# Mutating a nanobody against a bacterial HNH domain protein

The target is an HNH domain-containing protein from bacteria, possibly one domain of a longer chain. The site lies mostly on loops and combines an arginine-rich stretch near the N-terminus with the basic C-terminal end.

Target sequence: MTTGSENDTDPSGPTCGPELPALLPDQCQLCRRITRKGTTRHHLIPRRCHRNKWFKKRFTREQMQQTIPLCRDCHSAIHRFVPSEKELGRNYGTVQALLSHDRIRDFVAWVRHRR

Starting nanobody: EVQVVESGGGLVQPGGSLRLSCAASGFTSSSRDILWAWYRQAPGNQHERVAIIFDDGSIYYPDSVKGRFTISRDNAKNTGYLQMNSLKSEDTAVYYCARQPLLPGEPGPLTYWGQGTQVTVSS

In silico complex, binder last:
């Protein structure tokens, strides 16, 4: 799902609103910061899960290869708060699911205000 | 309506200079916490960071442009700038400006960038 089009009950601008990517190339998908060290790629279904029968039965190879860009703070935090990679893949395999985790949500809200 | 418009690109010889401008309108904030960024994309390549001025005022440049490019901003005018000196052929690309609203509770999309401005460095 694209997120380029947004606030749009308004009339369009001079011609059309700009076409924007969902994220800048190195923007963190959780906290939305652009940080000095950039992002690393997080597998939504962690790589250790890719050979597991439960995951292979429910996801295609393409789905299991999906990654999102995360800043170092957020990437470290999700593994700290959900240390089981199986749980991470089973219960938190989307951005929406990650943000539904109380500790991850609270961390993301806090880190977004750091300078 | 939110807009970001880049300008100032053009054709220049190696060793020359250009100054890019980024005019933003329709955003709800002019706080000093506003991040401005410049990215570029050459044909066949992915976008790359060129310069970022962070909300705390700190600045990032990749080694490929460090010492040659200078990012600045005028938060009162809601405008970002990129001064490019000592241009090289490898700087040829479409340059995109991005502005990110970082204020708490600010609604809307995460980032806007425009159609870009072409910079061509050729002898």
């Amino acid at each position: 799902m694209t997120t380029g089009s947004e606030n749009d009950t308004d009339p369009s601008g001079p011609t059309c609103g700009p076409e924007l990517p969902a994220l800048l190339p190195d923007q963190c998908q959780l906290c939305r910061r652009i940080t000095r060290k950039g992002t690393t790629r997080h597998h939504l279904i962690p790589r250790r899960c890719h050979r597991n029968k439960w995951f292979k039965k429910r996801f295609t190879r393409e789905q299991m290869q999906q990654t999102i860009p995360l800043c170092r703070d957020c990437h470290s935090a999700i593994h700290r708060f959900v240390p089981s990679e199986k749980e991470l893949g089973r219960n938190y395999g989307t951005v929406q699911a990650l943000l539904s985790h109380d500790r991850i949500r609270d961390f993301v809200a806090w880190v977004r205000h750091r300078r | 309506e939110v807009q970001v418009v880049e300008s100032g690109g053009g054709l220049v010889q190696p060793g020359g200079s250009l100054r890019l401008s980024c005019a933003a309108s329709g955003f709800t904030s002019s706080s000093r916490d506003i991040l401005w960024a410049w990215y570029r994309q050459a044909p066949g390549n992915q976008h790359e960071r060129v310069a970022i001025i962070f909300d705390d005022g700190s600045i990032y440049y990749p080694d490929s442009v460090k010492g040659r490019f200078t990012i600045s901003r005028d938060n009162a005018k809601n405008t970002g700038y990129l001064q490019m000196n000592s241009l090289k052929s490898e700087d040829t690309a479409v340059y995109y400006c991005a502005r990110q609203p970082l204020l708490p509770g600010e609604p809307g999309p995460l980032t806007y960038w425009g159609q870009g401005t072409q910079v061509t460095v050729s002898s």

Residues are numbered sequentially along each chain, not by an antibody scheme. At the start, the binder's framework residues Tyr39, His47, Arg49 and Trp113 cover target Leu24, Pro25 and Asp26. Binder Leu35 rests on target Ile34, and binder Phe54 on target Thr35 and Arg36.

Every structure and outcome here is predicted by computer, not measured. Each trial mutates the working design, the best so far, and only improvements are carried forward.

## Trial 1: I34R

Is the I34R variant predicted to bind more tightly or more loosely than the starting design?

Result: More tightly, so it becomes the working design. In CDR1, Ile34 has no steady contact. Arginine reaches target Arg33 and Arg115 and hydrogen-bonds to the backbone of target Ile34 and Arg114. The pose shifts, and binder Pro109 meets target Arg33. The new bonds and packing probably outweigh repulsion from that nearby positive charge.

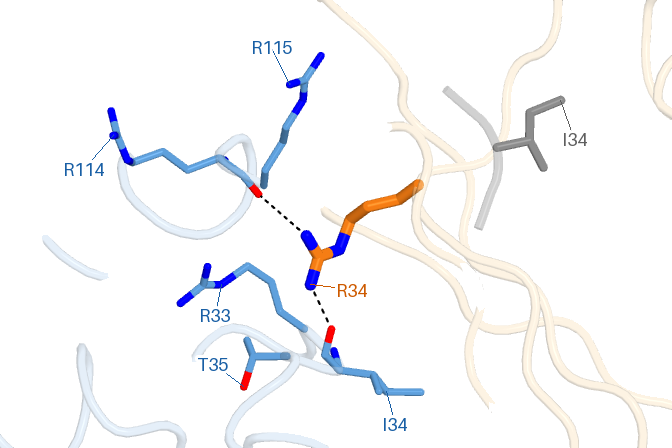
I34R, with the old binder laid onto the new pose, shows the old side chain in gray, the new in orange, and target Arg33, Ile34, Thr35, Arg114 and Arg115 in blue. Each close-up shows one of several predicted models, with close polar atoms joined by dashes; the text follows the consensus of the predictions, so the two can differ.

## Trial 2: R34Q/I59D

True or false: R34Q/I59D binds less tightly than the working design?

Result: True, in the prediction. Glutamine keeps none of binder Arg34's contacts, and the shifted pose separates binder Pro109 from target Arg33. Position 59 in CDR2 has no steady contact either way, so losing arginine is the likelier cause, though neither mutation is tested alone.

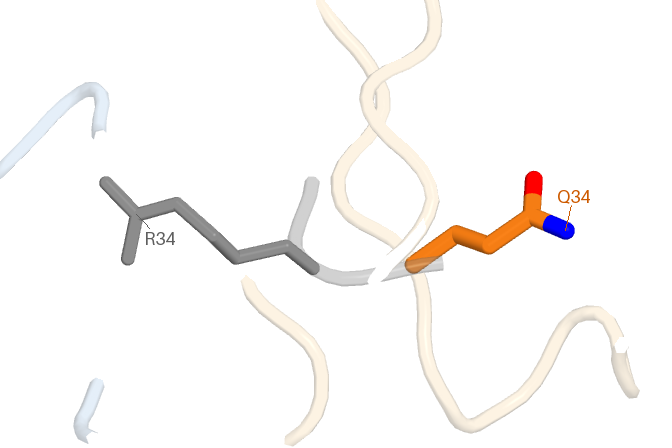
R34Q, with the old binder overlaid on the new pose and no target residue close enough to draw.

## Trial 3: I59T/L102Y

How does I59T/L102Y change affinity for the target?

Result: It raises predicted affinity, and both mutations are kept. Position 59 still makes no steady contact. In CDR3, Tyr102 grazes target His113 and Arg115, where leucine had no lasting contact. The pose shifts, bringing binder Phe54 and Asp56 against target Arg115, with the aspartate forming a salt bridge. This may explain the gain, but neither mutation can be credited alone.

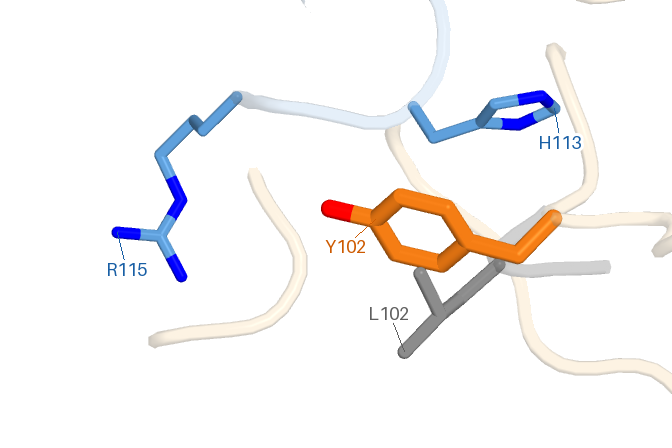
L102Y beside target His113 and Arg115.

## Trial 4: S30G

How does S30G alter the interaction between binder and target?

Result: The modelled interaction is about the same, so Ser30 stays. Neither serine nor glycine at this CDR1 position holds on to the target.

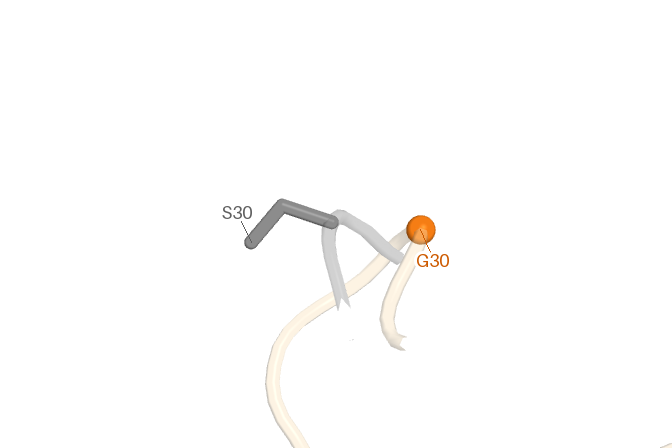
S30G, with the old binder overlaid on the new pose and no target residue within drawing range.

## Trial 5: F54Y

Does F54Y bind more tightly or more loosely than the working design?

Result: Far more loosely, by prediction. In CDR2, Phe54 lies against target Thr35, Arg36 and Arg115. With tyrosine, the binder cannot be placed reliably. The added hydroxyl may not fit, but there are no trustworthy new contacts to confirm this.

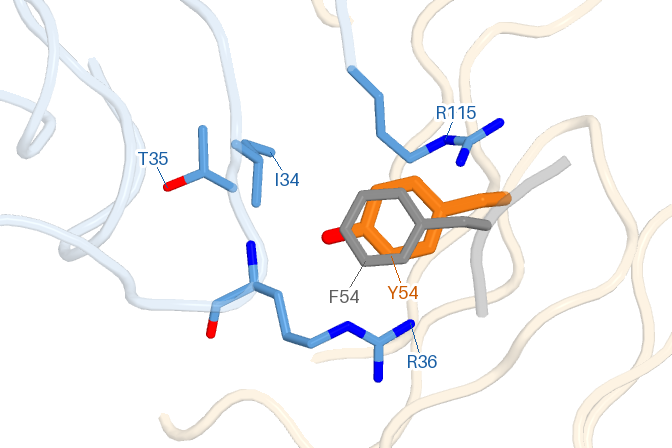
F54Y among target Ile34, Thr35, Arg36 and Arg115.

## Trial 6: P101G

True or false: P101G binds less tightly than the working design?

Result: False; it is predicted to bind more tightly and is kept. Neither residue at this CDR3 position makes a steady contact, but the pose shifts and its neighbours gain some. Binder Gln100 meets target Arg33, while binder Tyr102 settles on target His113 and hydrogen-bonds to the backbone of target Arg112. Replacing rigid proline with glycine plausibly lets the loop fit more closely.

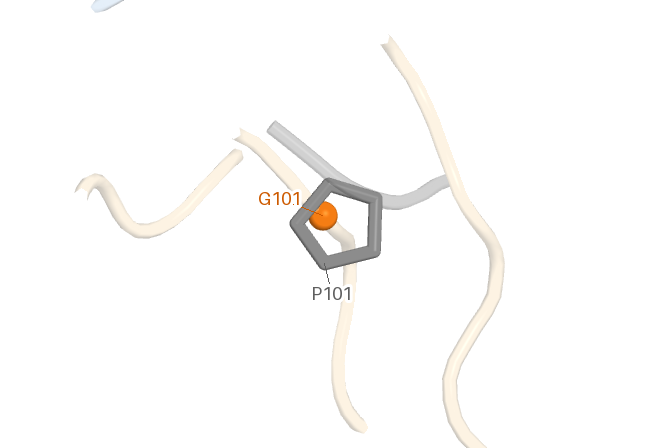
P101G, with no target residue near enough to show.

## Trial 7: L35F

What does L35F do to affinity?

Result: It greatly lowers predicted affinity. Leu35 in CDR1 makes a hydrophobic contact with target Ile34, whereas the variant yields no dependable pose. The aromatic ring may be too bulky for this space.

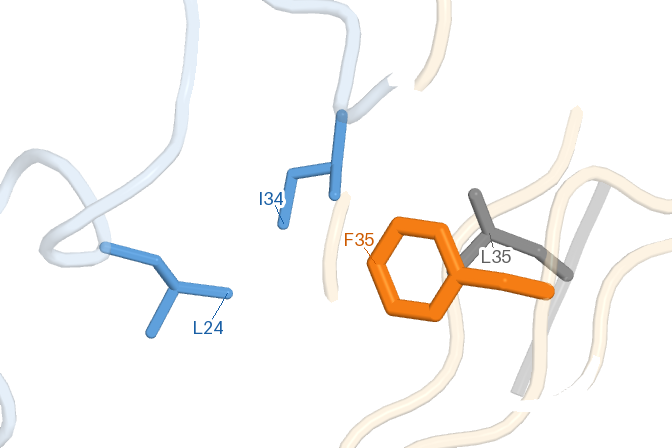
L35F near target Leu24 and Ile34.

## Trial 8: P107L

How does P107L alter the interaction?

Result: It leaves the computed interaction about the same. Pro107 in CDR3 only brushes target Arg112. Leu107 hydrogen-bonds to that residue through its own backbone, but this brings no clear benefit, and proline stays.

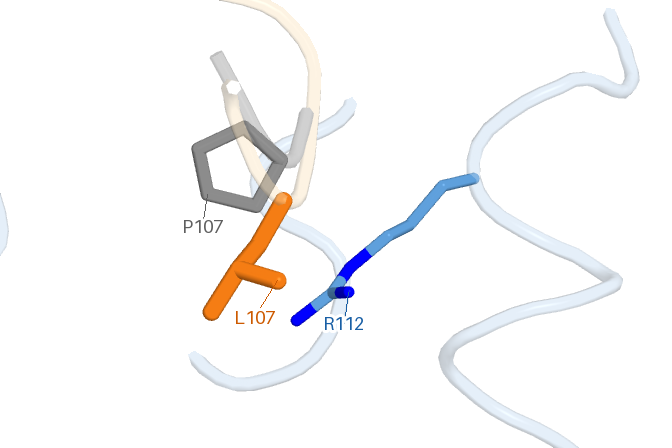
P107L beside target Arg112.

## Trial 9: F54I/D56G

Does F54I/D56G hold the target more tightly or more loosely than the working design?

Result: More loosely, as modelled. Binder Ile54 keeps the ring's contacts with target Arg36 and Arg115 but loses Thr35. Gly56 gives up aspartate's packing and salt bridge with target Arg115, and binder Asp55 loses its bridge too. New contacts with target Pro14 and Leu20 do not compensate. Lost charge pairing is a plausible cause, though either mutation could contribute.

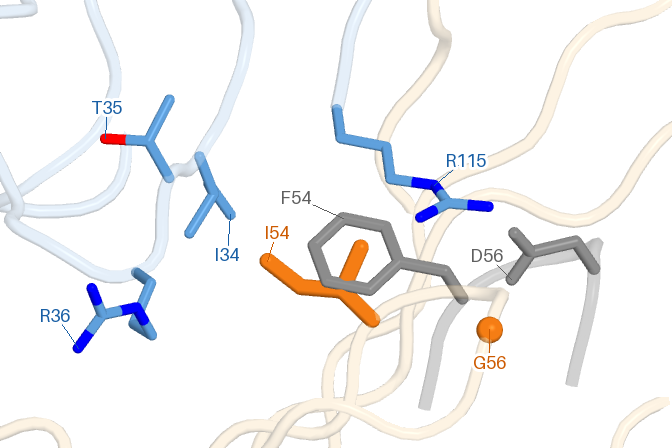
F54I/D56G with target Ile34, Thr35, Arg36 and Arg115.

## Trial 10: Y102W

True or false: Y102W binds less tightly than the working design?

Result: True; predicted binding is weaker. Tryptophan keeps tyrosine's contact with target His113 and its bond to the backbone of target Arg112, but no longer lies against that arginine. Binder Arg34 gains a bond to the backbone of target Arg115. The larger ring may simply fit this helix end less well.

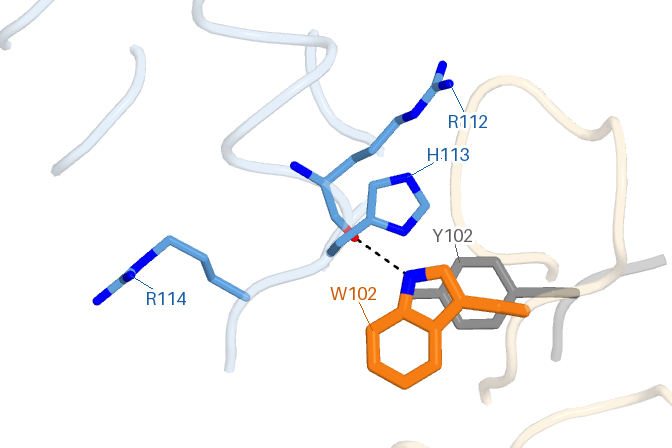
Y102W beside target Arg112, His113 and Arg114.

## Trial 11: P109Q

How does P109Q change affinity?

Result: It lowers expected affinity. Pro109 in CDR3 rests on target Arg33 and Arg112. Glutamine instead lies against target Arg32 and Arg33 and bonds to the backbone of target Arg112. The pose shifts and binder Tyr102 loses its own bond there, suggesting that proline helps position the loop.

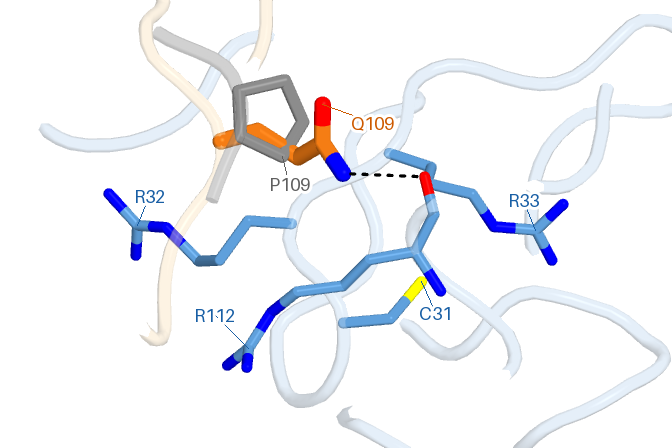
P109Q with target Cys31, Arg32, Arg33 and Arg112.

## Trial 12: R34Y

What does R34Y do to the interaction?

Result: The predicted interaction is greatly diminished. Tyrosine still touches target Arg115 but loses arginine's hydrogen bonds and its contact with target Arg33. In the shifted pose, target Arg115 also loses binder Phe54 and the salt bridge from binder Asp56. A ring apparently cannot replace arginine's long reach and hydrogen-bond donors.

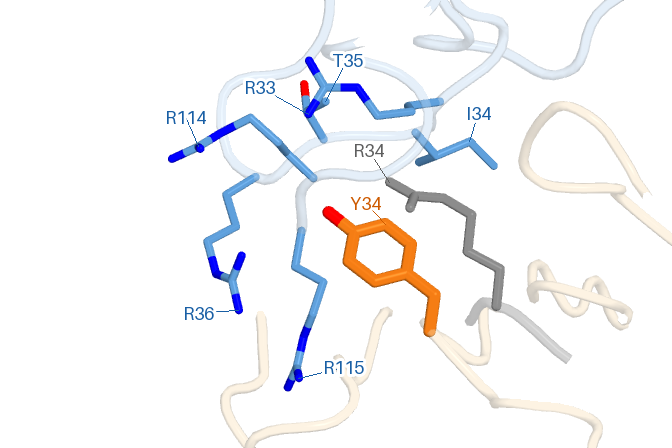
R34Y among target Arg33, Ile34, Thr35, Arg36, Arg114 and Arg115.

## Trial 13: R34L

Does R34L bind more tightly or more loosely than the working design?

Result: Much more loosely, according to the prediction. Leucine only skims target Arg115, and its side chain cannot form arginine's bonds to the target backbone. The pose shifts, and binder Phe54 leaves target Arg115. Relieving charge repulsion seems worth much less than those bonds.

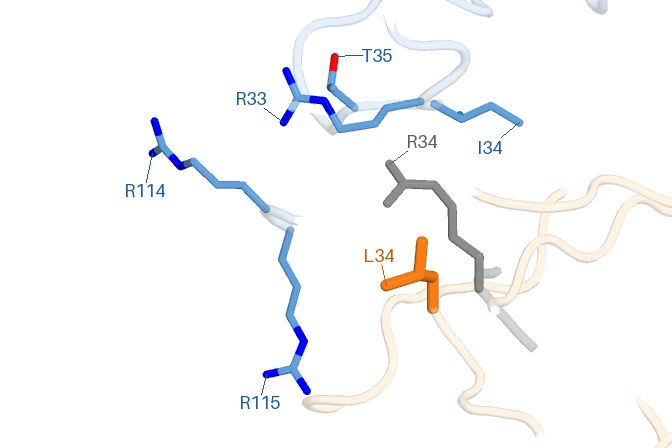
R34L with target Arg33, Ile34, Thr35, Arg114 and Arg115.

## Trial 14: Y60H

True or false: Y60H binds less tightly than the working design?

Result: False; computed binding is roughly equal, and Tyr60 stays. Either ring at this CDR2 position lies against target Arg36, so the contact does not seem to need tyrosine.

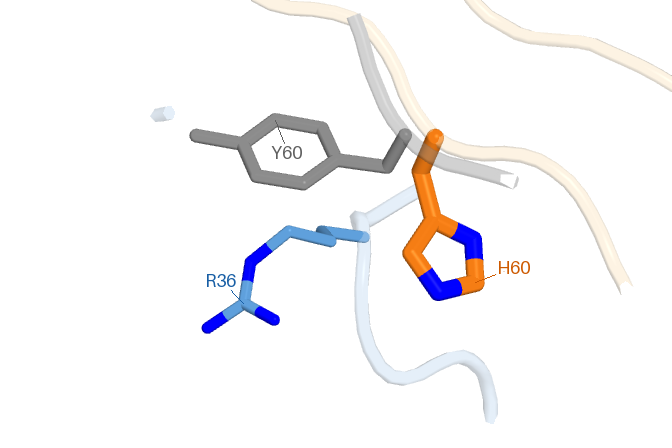
Y60H beside target Arg36.

## Trial 15: R32G/R34D

How does R32G/R34D change affinity?

Result: It sharply lowers modelled affinity. Binder Arg32's light touch on target His113 disappears, as do all of binder Arg34's contacts, and the pose shifts. Aspartate might seem suited to this basic patch, but it finds no steady partner and cannot donate arginine's hydrogen bonds. That fits the other replacements of binder Arg34, although R32G may contribute.

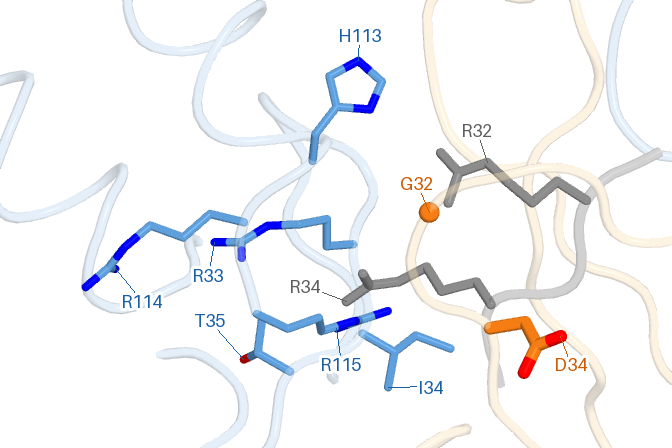
R32G/R34D with target Arg33, Ile34, Thr35, His113, Arg114 and Arg115.

## Trial 16: F54L/T111V

How does F54L/T111V alter the interaction?

Result: The computed interaction is much diminished. Leu54 loses the ring's contacts with target Thr35, Arg36 and Arg115. In CDR3, Val111 touches target Gln27 and Ile34 but lacks the hydroxyl for threonine's bond to that glutamine. The pose shifts, and binder Arg34 loses its hold on target Arg33 and Ile34. The two mutations' effects cannot be separated.

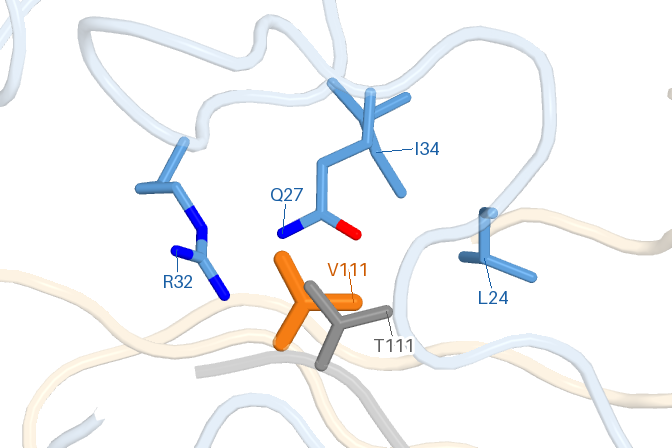
T111V with target Leu24, Gln27, Arg32 and Ile34.

## Trial 17: Y60T

Is binding with Y60T tighter or looser than in the working design?

Result: Neither; it is expected to bind about as well and is not kept. Threonine touches target Arg36 as tyrosine does. Binder Ser58 and the backbone of binder Thr59 gain hydrogen bonds to that arginine, without a clear benefit.

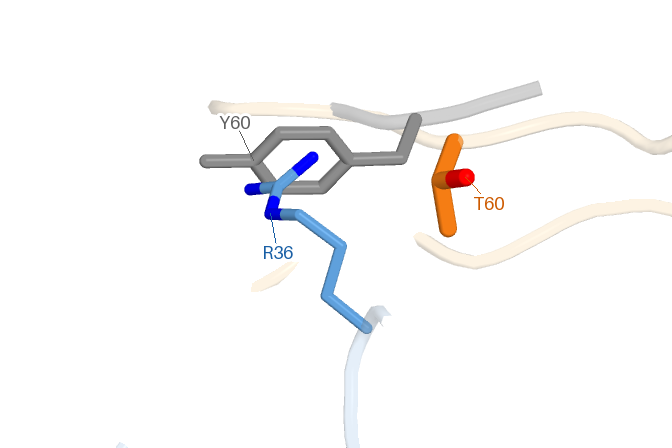
Y60T beside target Arg36.

## Trial 18: P107A

True or false: P107A binds less tightly than the working design?

Result: False; predicted binding is about equal, so proline stays. Proline grazes target Arg112, and alanine grazes target Arg112 and His113. Binder Tyr96 also meets target Leu20, to little effect. As with leucine, the side chain at 107 seems to matter little.

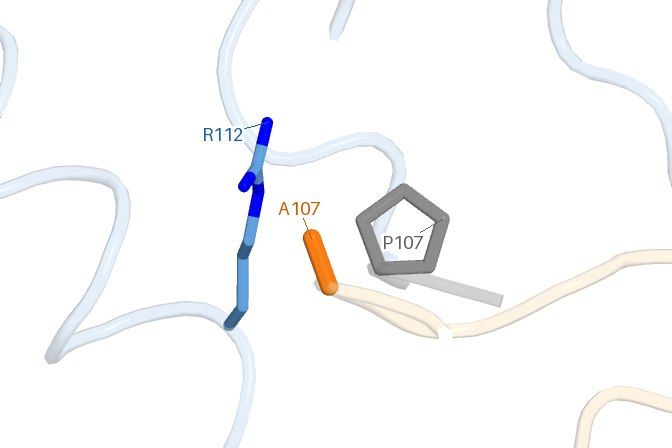
P107A near target Arg112.

## Trial 19: Q100L

How does Q100L change affinity?

Result: It greatly lowers computed affinity. Gln100 in CDR3 hydrogen-bonds to the backbone of target Arg32 and Ile34 and lies against target Arg33 and Ile34. Leucine retains only the packing with that isoleucine. The pose shifts, and binder Arg34 lets go of target Arg33 and Ile34, suggesting that glutamine's amide anchors this loop.

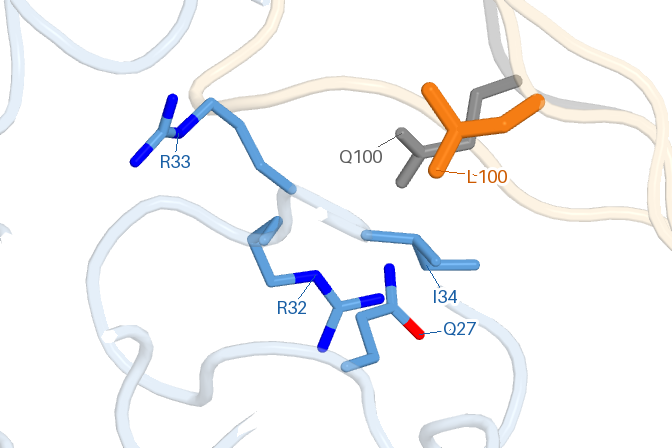
Q100L with target Gln27, Arg32, Arg33 and Ile34.

## The final design: I34R/I59T/P101G/L102Y

The best design is the one reached in trial 6. It is predicted to bind far better than the start, with moderate confidence in the modelled interface.

Final sequence: EVQVVESGGGLVQPGGSLRLSCAASGFTSSSRDRLWAWYRQAPGNQHERVAIIFDDGSTYYPDSVKGRFTISRDNAKNTGYLQMNSLKSEDTAVYYCARQGYLPGEPGPLTYWGQGTQVTVSS

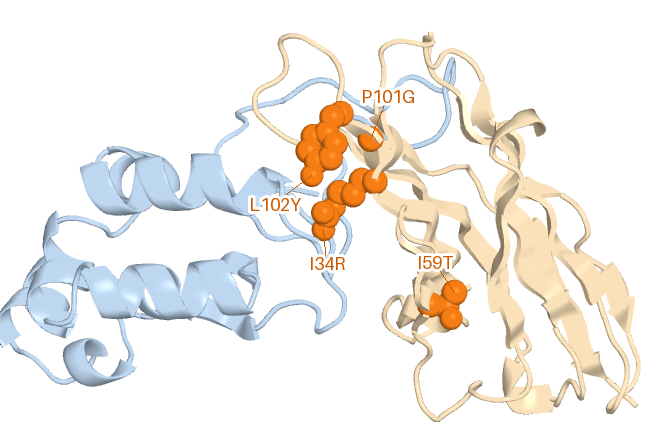
The final complex, with the target pale blue, the binder pale orange and side chains that differ from the start as orange spheres.

## What does this target want from a binder?

The predictions favor hydrogen bonds to the target's exposed backbone, supplied by binder Arg34 and Gln100. They also favor acidic residues at binder positions 55 and 56, paired with target Arg115.

Packing appears sensitive to size and shape, with Leu35, Phe54, Tyr102 and Pro109 preferred in the binder and flexible glycine preferred to proline at 101. Binder Thr111 adds a hydrogen bond to target Gln27. The framework contacts with target Leu24 through Asp26 persist, though no trial tests them directly.

Binder positions 30, 60 and 107 tolerate the mutations tried. The predictions disfavor larger side chains at 35, 54 and 102, hydrophobic replacements for the donors at 34 and 100, and choosing residues by charge alone: beside this basic patch, arginine fares best of all the residues tried at binder position 34.